# Fitting a nanobody to a cupin domain-containing protein

A phenylalanine near the N terminus of this cupin domain-containing protein offers an aromatic ring to a binder, flanked by a short helix and a polar loop. Here a nanobody directed at that site is changed step by step. All structures and binding effects are predictions, as none of these binders has been made or assayed.

Target: MKIKYSFNEAFPFGWSGIKGWAYNSKGDFSGASAAVFEVDGAHGKVQTSLSDRIYYVIEGRGEFFVGKEVVPVRSTDVVIIPRDTEYDYKGEIKLFLVHTPAYDDEYEIRF

Starting nanobody: QVQLQESGGGLVQPGGSLRLSCAASGTTVSSKSMGWYRQAPGKERELVASIFSSGSINYAESVEGRFTISRDNVKNTLYLQMNSLKPEDTAMYYCRDYSDGSWGQGTQVTVSS

Structure prediction before any mutation:
Amino acid sequence: MKIKYSFNEAFPFGWSGIKGWAYNSKGDFSGASAAVFEVDGAHGKVQTSLSDRIYYVIEGRGEFFVGKEVVPVRSTDVVIIPRDTEYDYKGEIKLFLVHTPAYDDEYEIRF
Amino acid sequence: QVQLQESGGGLVQPGGSLRLSCAASGTTVSSKSMGWYRQAPGKERELVASIFSSGSINYAESVEGRFTISRDNVKNTLYLQMNSLKPEDTAMYYCRDYSDGSWGQGTQVTVSS
Repeated sequence: MKIKYSFNEAFPFGWSGIKGWAYNSKGDFSGASAAVFEVDGAHGKVQTSLSDRIYYVIEGRGEFFVGKEVVPVRSTDVVIIPRDTEYDYKGEIKLFLVHTPAYDDEYEIRF
Repeated sequence: QVQLQESGGGLVQPGGSLRLSCAASGTTVSSKSMGWYRQAPGKERELVASIFSSGSINYAESVEGRFTISRDNVKNTLYLQMNSLKPEDTAMYYCRDYSDGSWGQGTQVTVSS
């Protein structure tokens, strides 16, 4: 089993104000997947029926919108978003994200 | 049961061009996150170009301006147009369905004078 995932092989993606790098796919390891985001803007509201999400704020600050709650965040904070929960975020933030189980786009709902 | 078949590699002189193709079955190229990777002997595999399911495109710095990723949704095929090829582009090139994690068998590109 592959243990180390380097930035050079991470899968880059993004949209306006968002840059992301996905380290592993569900085919690599189905138990969890990891990604890093650089944010200057808003994510866009989403929900998944598959994975819980754990965010760690590497640096910066912003707000998460989880269900109806507005949650201010700053460097070193952790935000846990259970599956089946609509959320969004905005700010100038660098984030680490884990999905458990691994991310699967098939289960993603975008609004 | 995603299957990916790369083609279009070969021997080319520096400054030349090649177009790689990745024919896919068991997945839909237009709706999946897809990418081209390469691995040179003795080096780690690296991402060369990606196209996210939303259509967003990214390139490795070493190939920006020279390589172009694209897809043909009718043929269900991912492409990599490689221009201004250099000896350091010599590698085995792999297509990947990142959403599924599947890899192709690879196609060799050799840039040599």

Numbering is sequential along each chain, not by an antibody scheme. The target's phenylalanine, F11, initially meets binder residues S33 in CDR1, S50 in CDR2 and Y98 in CDR3. Binder E44 and R96 form salt bridges with target K4 and D28, respectively. Each trial changes the baseline, the best nanobody so far, and is judged against it.

## Trial 1: N58W+D100S

N58W+D100S is predicted to bind worse. In the baseline, N58 of CDR2 rests against target P12, while D100 of CDR3 only skims the target's S25–G27 loop. The variant cannot be placed reliably. Tryptophan may be too bulky beside the proline, but the two changes cannot be judged separately, and both are dropped.

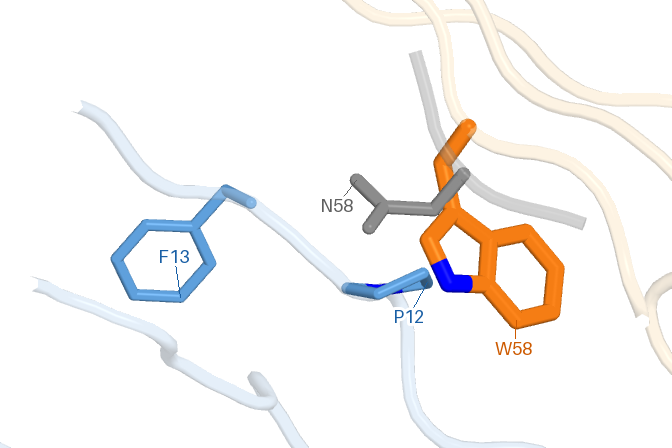
N58W beside target P12 and F13, with the old side chain gray, the new one orange and target residues blue. Here and below, any dashes link polar atoms that lie close in one sampled model; the text follows the consensus of the predictions, so the two can differ.

## Trial 2: S50F+S53K+Y98T

With S50F+S53K+Y98T, predicted affinity falls. Binder S50 originally contacts target F11 and P12, and S53 lies at the fringe, near target D105. Binder Y98 spans target F11, A22, N24 and S25 and makes hydrogen bonds to the target backbone. No dependable pose emerges for the variant, so crowding at 50 and lost coverage at 98 remain conjectures. The baseline stands.

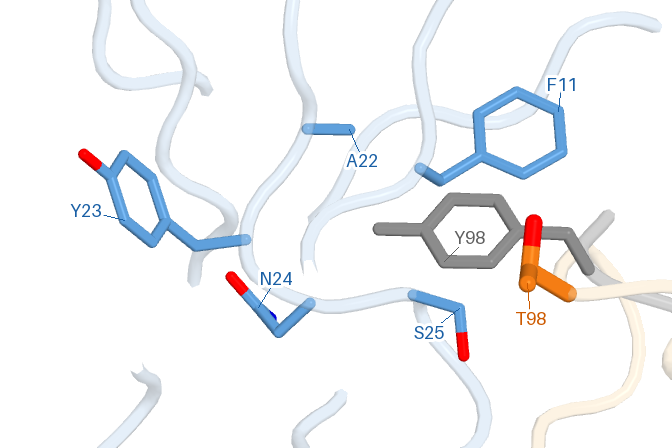
Y98T with target F11 and A22 through S25.

## Trial 3: S99D

S99D is predicted to be beneficial and becomes the baseline. This CDR3 serine hardly reaches target K26, whereas the aspartate makes a backbone-mediated hydrogen bond with target S25. Framework R45 gains packing and a salt bridge with target E9, although it also nears the like charge of target K2. These gains apparently outweigh the loss of binder S50's contacts with target P12.

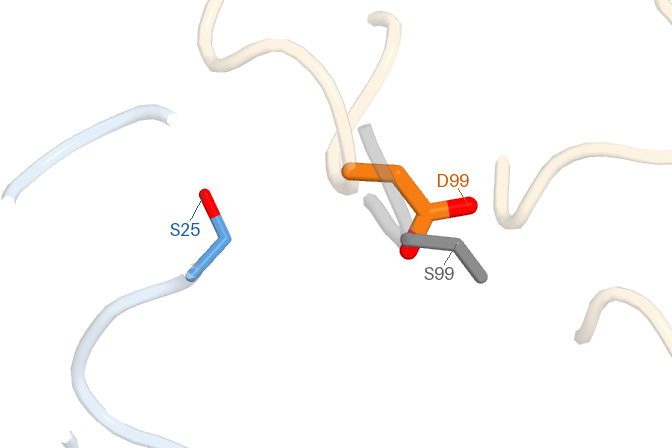
S99D beside target S25.

## Trial 4: D100E

D100E is predicted to be neutral and is not kept. Either acid merely brushes target G27, so the extra methylene seems to find nothing to hold. Binder R45 is no longer close to target K2, without evident benefit.

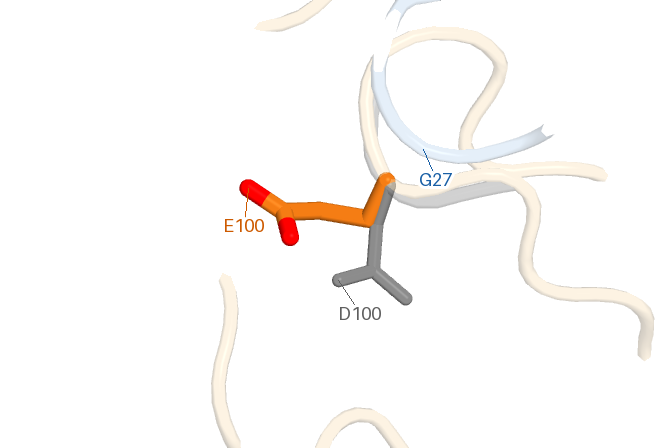
D100E beside target G27.

## Trial 5: G35W

Predicted affinity falls sharply with G35W, which is discarded. Glycine 35, at the end of CDR1, lies just within reach of target F11, and the tryptophan variant has no trustworthy pose. An indole probably demands space that the target's ring occupies.

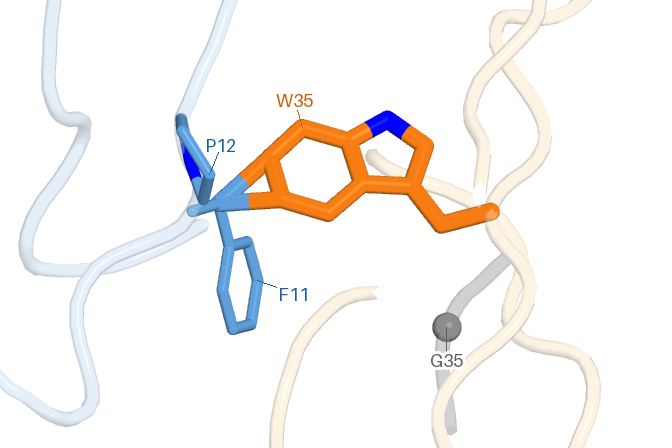
G35W with target F11 and P12.

## Trial 6: F52T

F52T outperforms the baseline in silico by a wide margin and is carried forward. The CDR2 phenylalanine lies against target F11 and F13, while threonine only grazes target F11 and P12. Reduced contact does not itself explain the gain. Possibly the smaller side chain lets the surrounding interface settle with less strain.

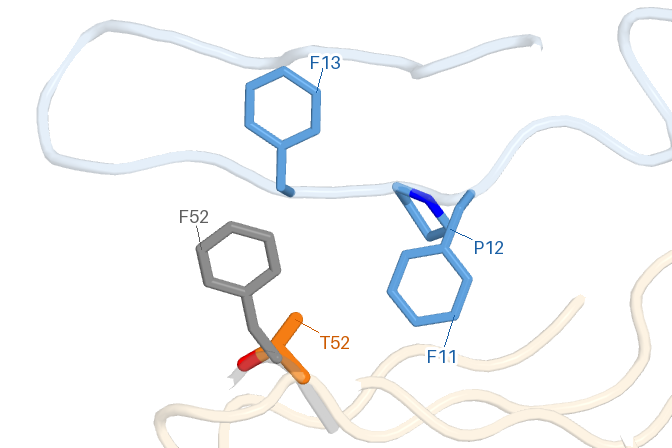
F52T with target F11, P12 and F13.

## Trial 7: G35D

G35D is predicted to bind far worse, so glycine stays. The baseline has a light contact with target F11 here, and the variant yields no credible complex. Aspartate is much smaller than tryptophan, so the likely cost is stripping water from a carboxylate beside a nonpolar ring.

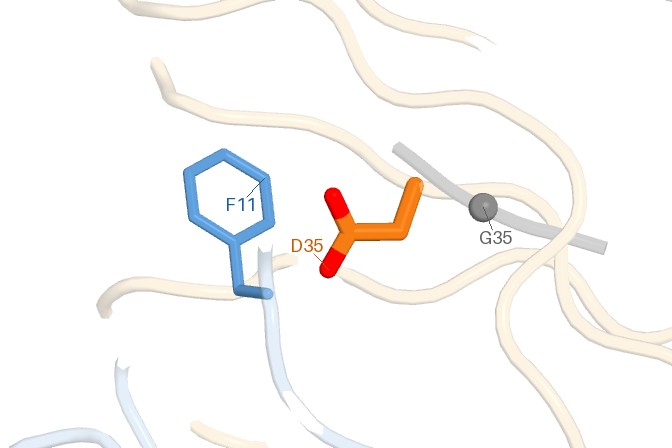
G35D beside target F11.

## Trial 8: D99S+G101Y

D99S+G101Y underperforms in silico and is set aside. In CDR3, tyrosine 101 lies along target S25, K26 and G27, a loop the glycine scarcely met, while residue 99 loses its light hold on that loop. Binder L47 gains contact with target E9, but R45 loses its packing and salt bridge there, and binder Y98 stops packing against target N24. That salt bridge arrived with S99D, which casts suspicion on the reversion without clearing the tyrosine.

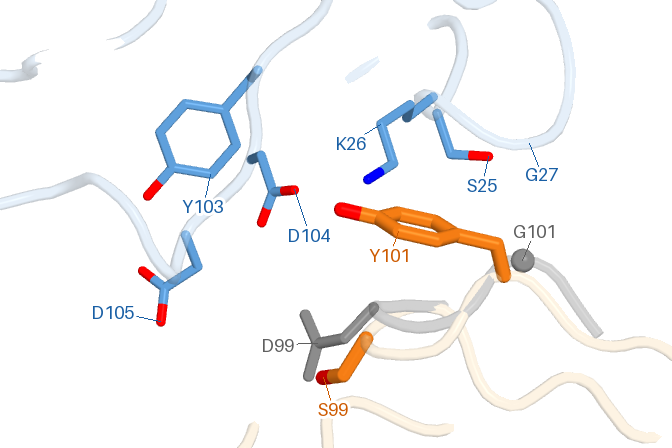
G101Y and D99S, with the old binder laid onto the new pose, alongside target S25–G27 and Y103–D105.

## Trial 9: T52L

T52L is predicted to be deleterious, and threonine is retained. Leucine restores the packing against target F11 and F13 that phenylalanine had. Meanwhile binder Y98 loses its hydrogen bond to target A22 and its packing against N24, and binder R45 loosens on target E9. Both larger hydrophobic residues trail threonine, suggesting that bulk here compromises the fit elsewhere.

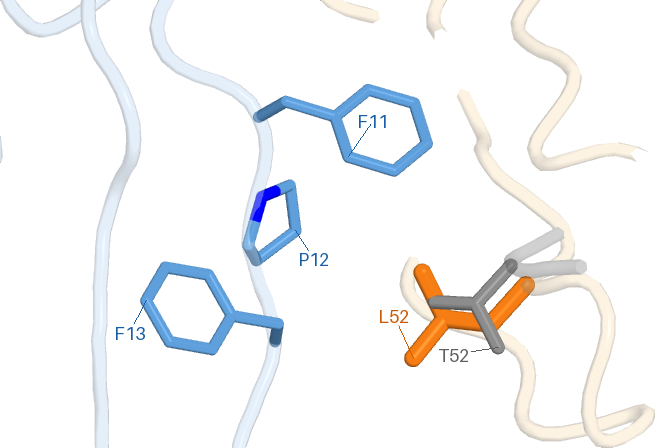
T52L with target F11, P12 and F13.

## Trial 10: G35Y

With G35Y, predicted affinity falls steeply, and the baseline holds. Tyrosine presses on target F11 as glycine could not, binder L47 and T52 also close on that ring, and binder D99 meets target K26. Yet binder Y98 and R45 lose the same contacts as in trial 9. A large side chain at 35 may wedge the partners out of register.

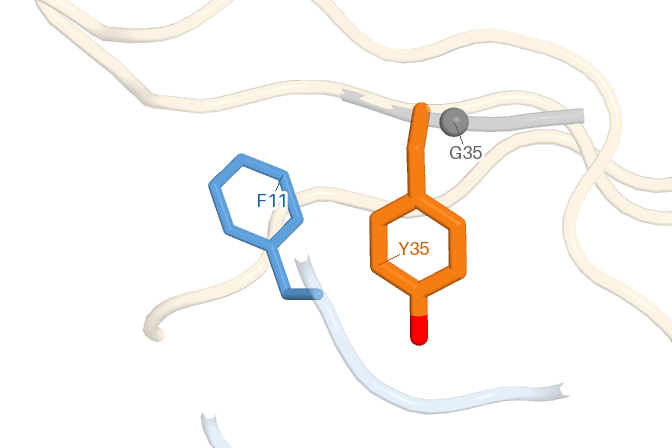
G35Y beside target F11.

## Trial 11: Y98E

Y98E is predicted to bind worse and is rejected. Glutamate still meets target F11 but surrenders the tyrosine's packing and hydrogen bonds along target A22, N24 and S25. New contacts, including a hydrogen bond from binder R96 to target S25, do not compensate. A flexible, charged chain seems a poor substitute for a broad ring that touches both F11 and the loop.

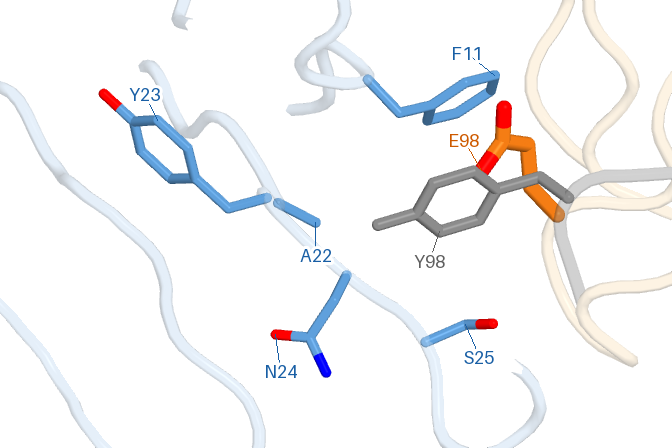
Y98E with target F11 and A22 through S25.

## Trial 12: S33N+D100E

Predicted affinity rises with S33N+D100E, and both changes enter the baseline. Residue 33 lies against target F11 before and after, and residue 100 stays marginal at target G27. Elsewhere, binder T52 closes on F11 and D99 regains its hydrogen bond with target S25, while binder E44 loses one to target S6. Since D100E alone was neutral, asparagine is the likelier contributor, although that comparison used an earlier baseline.

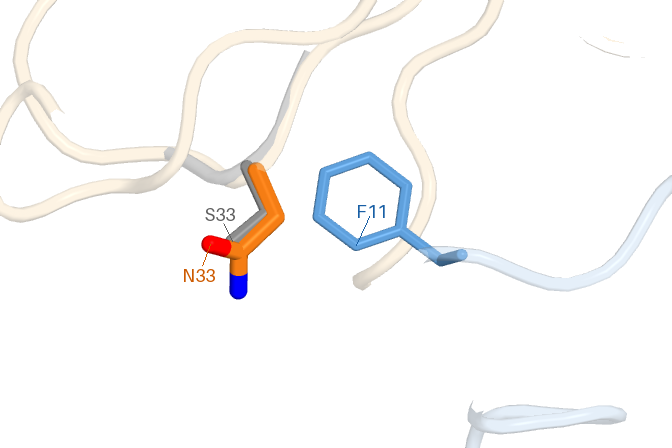
S33N beside target F11.

## Trial 13: Y98D

Y98D underperforms the baseline in silico and is not adopted. Aspartate retains contact with target F11 and a backbone hydrogen bond to S25, but loses the tyrosine's other interactions with target A22, N24 and S25. Binder E100 gains a salt bridge with target K26 and a backbone bond with G27. As in trial 11, added polar contacts appear unable to replace the ring.

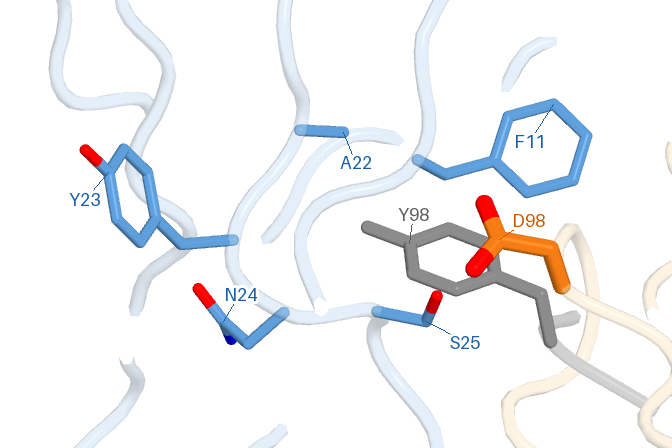
Y98D with target F11 and A22 through S25.

## Trial 14: N33S+S56I+E100S

N33S+S56I+E100S is predicted to be deleterious, leaving the baseline intact. Serine 33 still meets target F11, isoleucine 56 in CDR2 gains only a glancing contact with target G14, and residue 100 remains peripheral. Binder Y98 loses its packing against target N24, and D99 its bond with target S25. That bond came with N33, hinting at indirect support for CDR3, but no single change is isolated.

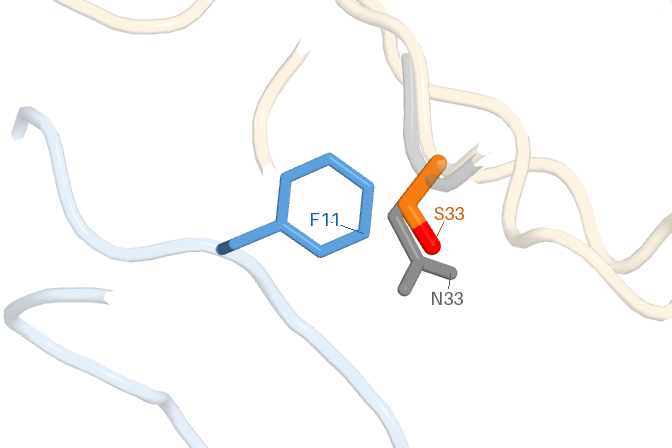
N33S beside target F11.

## Trial 15: M34W+G35A+Y98F

M34W+G35A+Y98F is predicted to bind better and becomes the baseline. Residue 34 in CDR1 remains barely in contact with target F11, but alanine 35 now sits against the ring. Phenylalanine 98 keeps the tyrosine's packing and its own backbone bond to target S25, while giving up the hydrogen bonds to the target backbone. Framework L47 adds contacts with target E9 and F11, and E44 regains its bond to target S6.

A methyl group plausibly fills a gap too tight for an aromatic residue and too nonpolar for aspartate. The tyrosine hydroxyl appears dispensable in this setting, though the credit belongs to the three changes together.

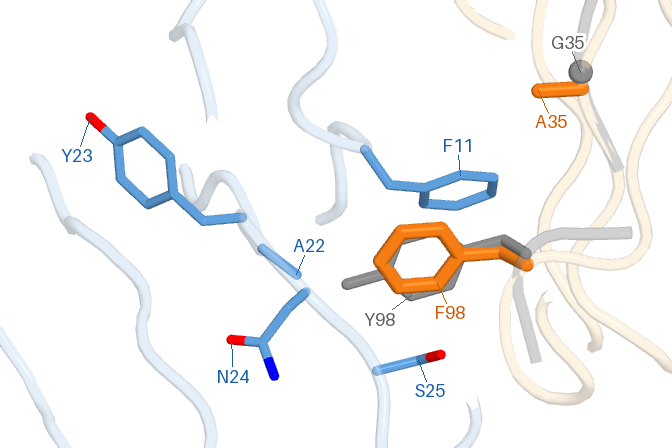
Y98F and G35A with target F11 and A22 through S25.

## Trial 16: S50F

S50F is predicted to bind far worse and is dropped. Serine contacts target F11, and phenylalanine extends to P12 as well. Binder Y37 gains a hydrogen bond to target E9, but binder N58, L47 and D99 lose contacts with target P12, E9 and G27, respectively. The ring probably displaces its neighbours from an already filled surface, which may also have contributed in trial 2.

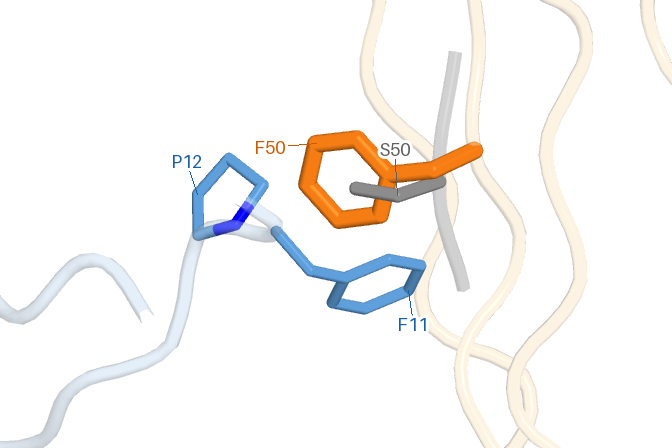
S50F with target F11 and P12.

## The final design

The best design is that of trial 15, which carries S33N+M34W+G35A+F52T+Y98F+S99D+D100E. It is predicted to bind far better than the starting nanobody, and its interface is modelled with confidence.

Final nanobody: QVQLQESGGGLVQPGGSLRLSCAASGTTVSSKNWAWYRQAPGKERELVASITSSGSINYAESVEGRFTISRDNVKNTLYLQMNSLKPEDTAMYYCRDFDEGSWGQGTQVTVSS

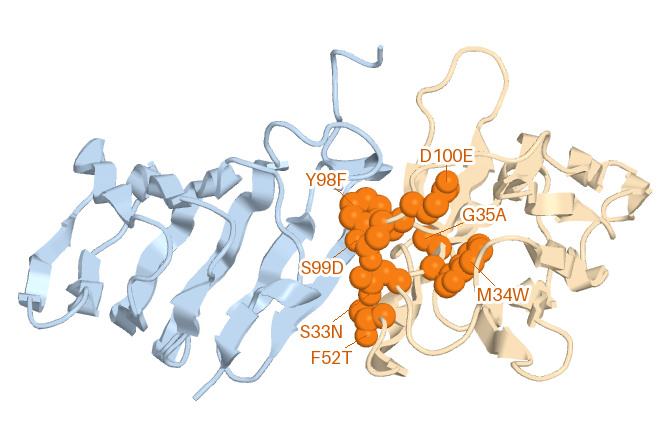
The final complex, with the target pale blue, the binder pale orange and side chains that differ from the start as orange spheres.

## What this target wants from a binder

The predictions favor compact side chains around target F11: alanine or glycine at binder position 35, serine at 50, threonine at 52 and probably asparagine at 33. Position 98 is the place for an aromatic ring, phenylalanine or tyrosine, which links F11 to target A22, N24 and S25.

Around this core, the favored design uses D99 to hydrogen-bond with the target loop, and pairs binder E44, R45 and R96 with target K4, E9 and D28. Binder L47 and N58 cover target P12, and L47 also bonds to the backbone of target N8. The three salt-bridging residues and L47 are never varied, so their importance is inferred from structure alone.

The predictions disfavor aromatic or acidic residues at 35, phenylalanine at 50, large hydrophobic residues at 52 and acids at 98. Near target F11, a bulky side chain can gain contact locally while costing contacts across the rest of the interface.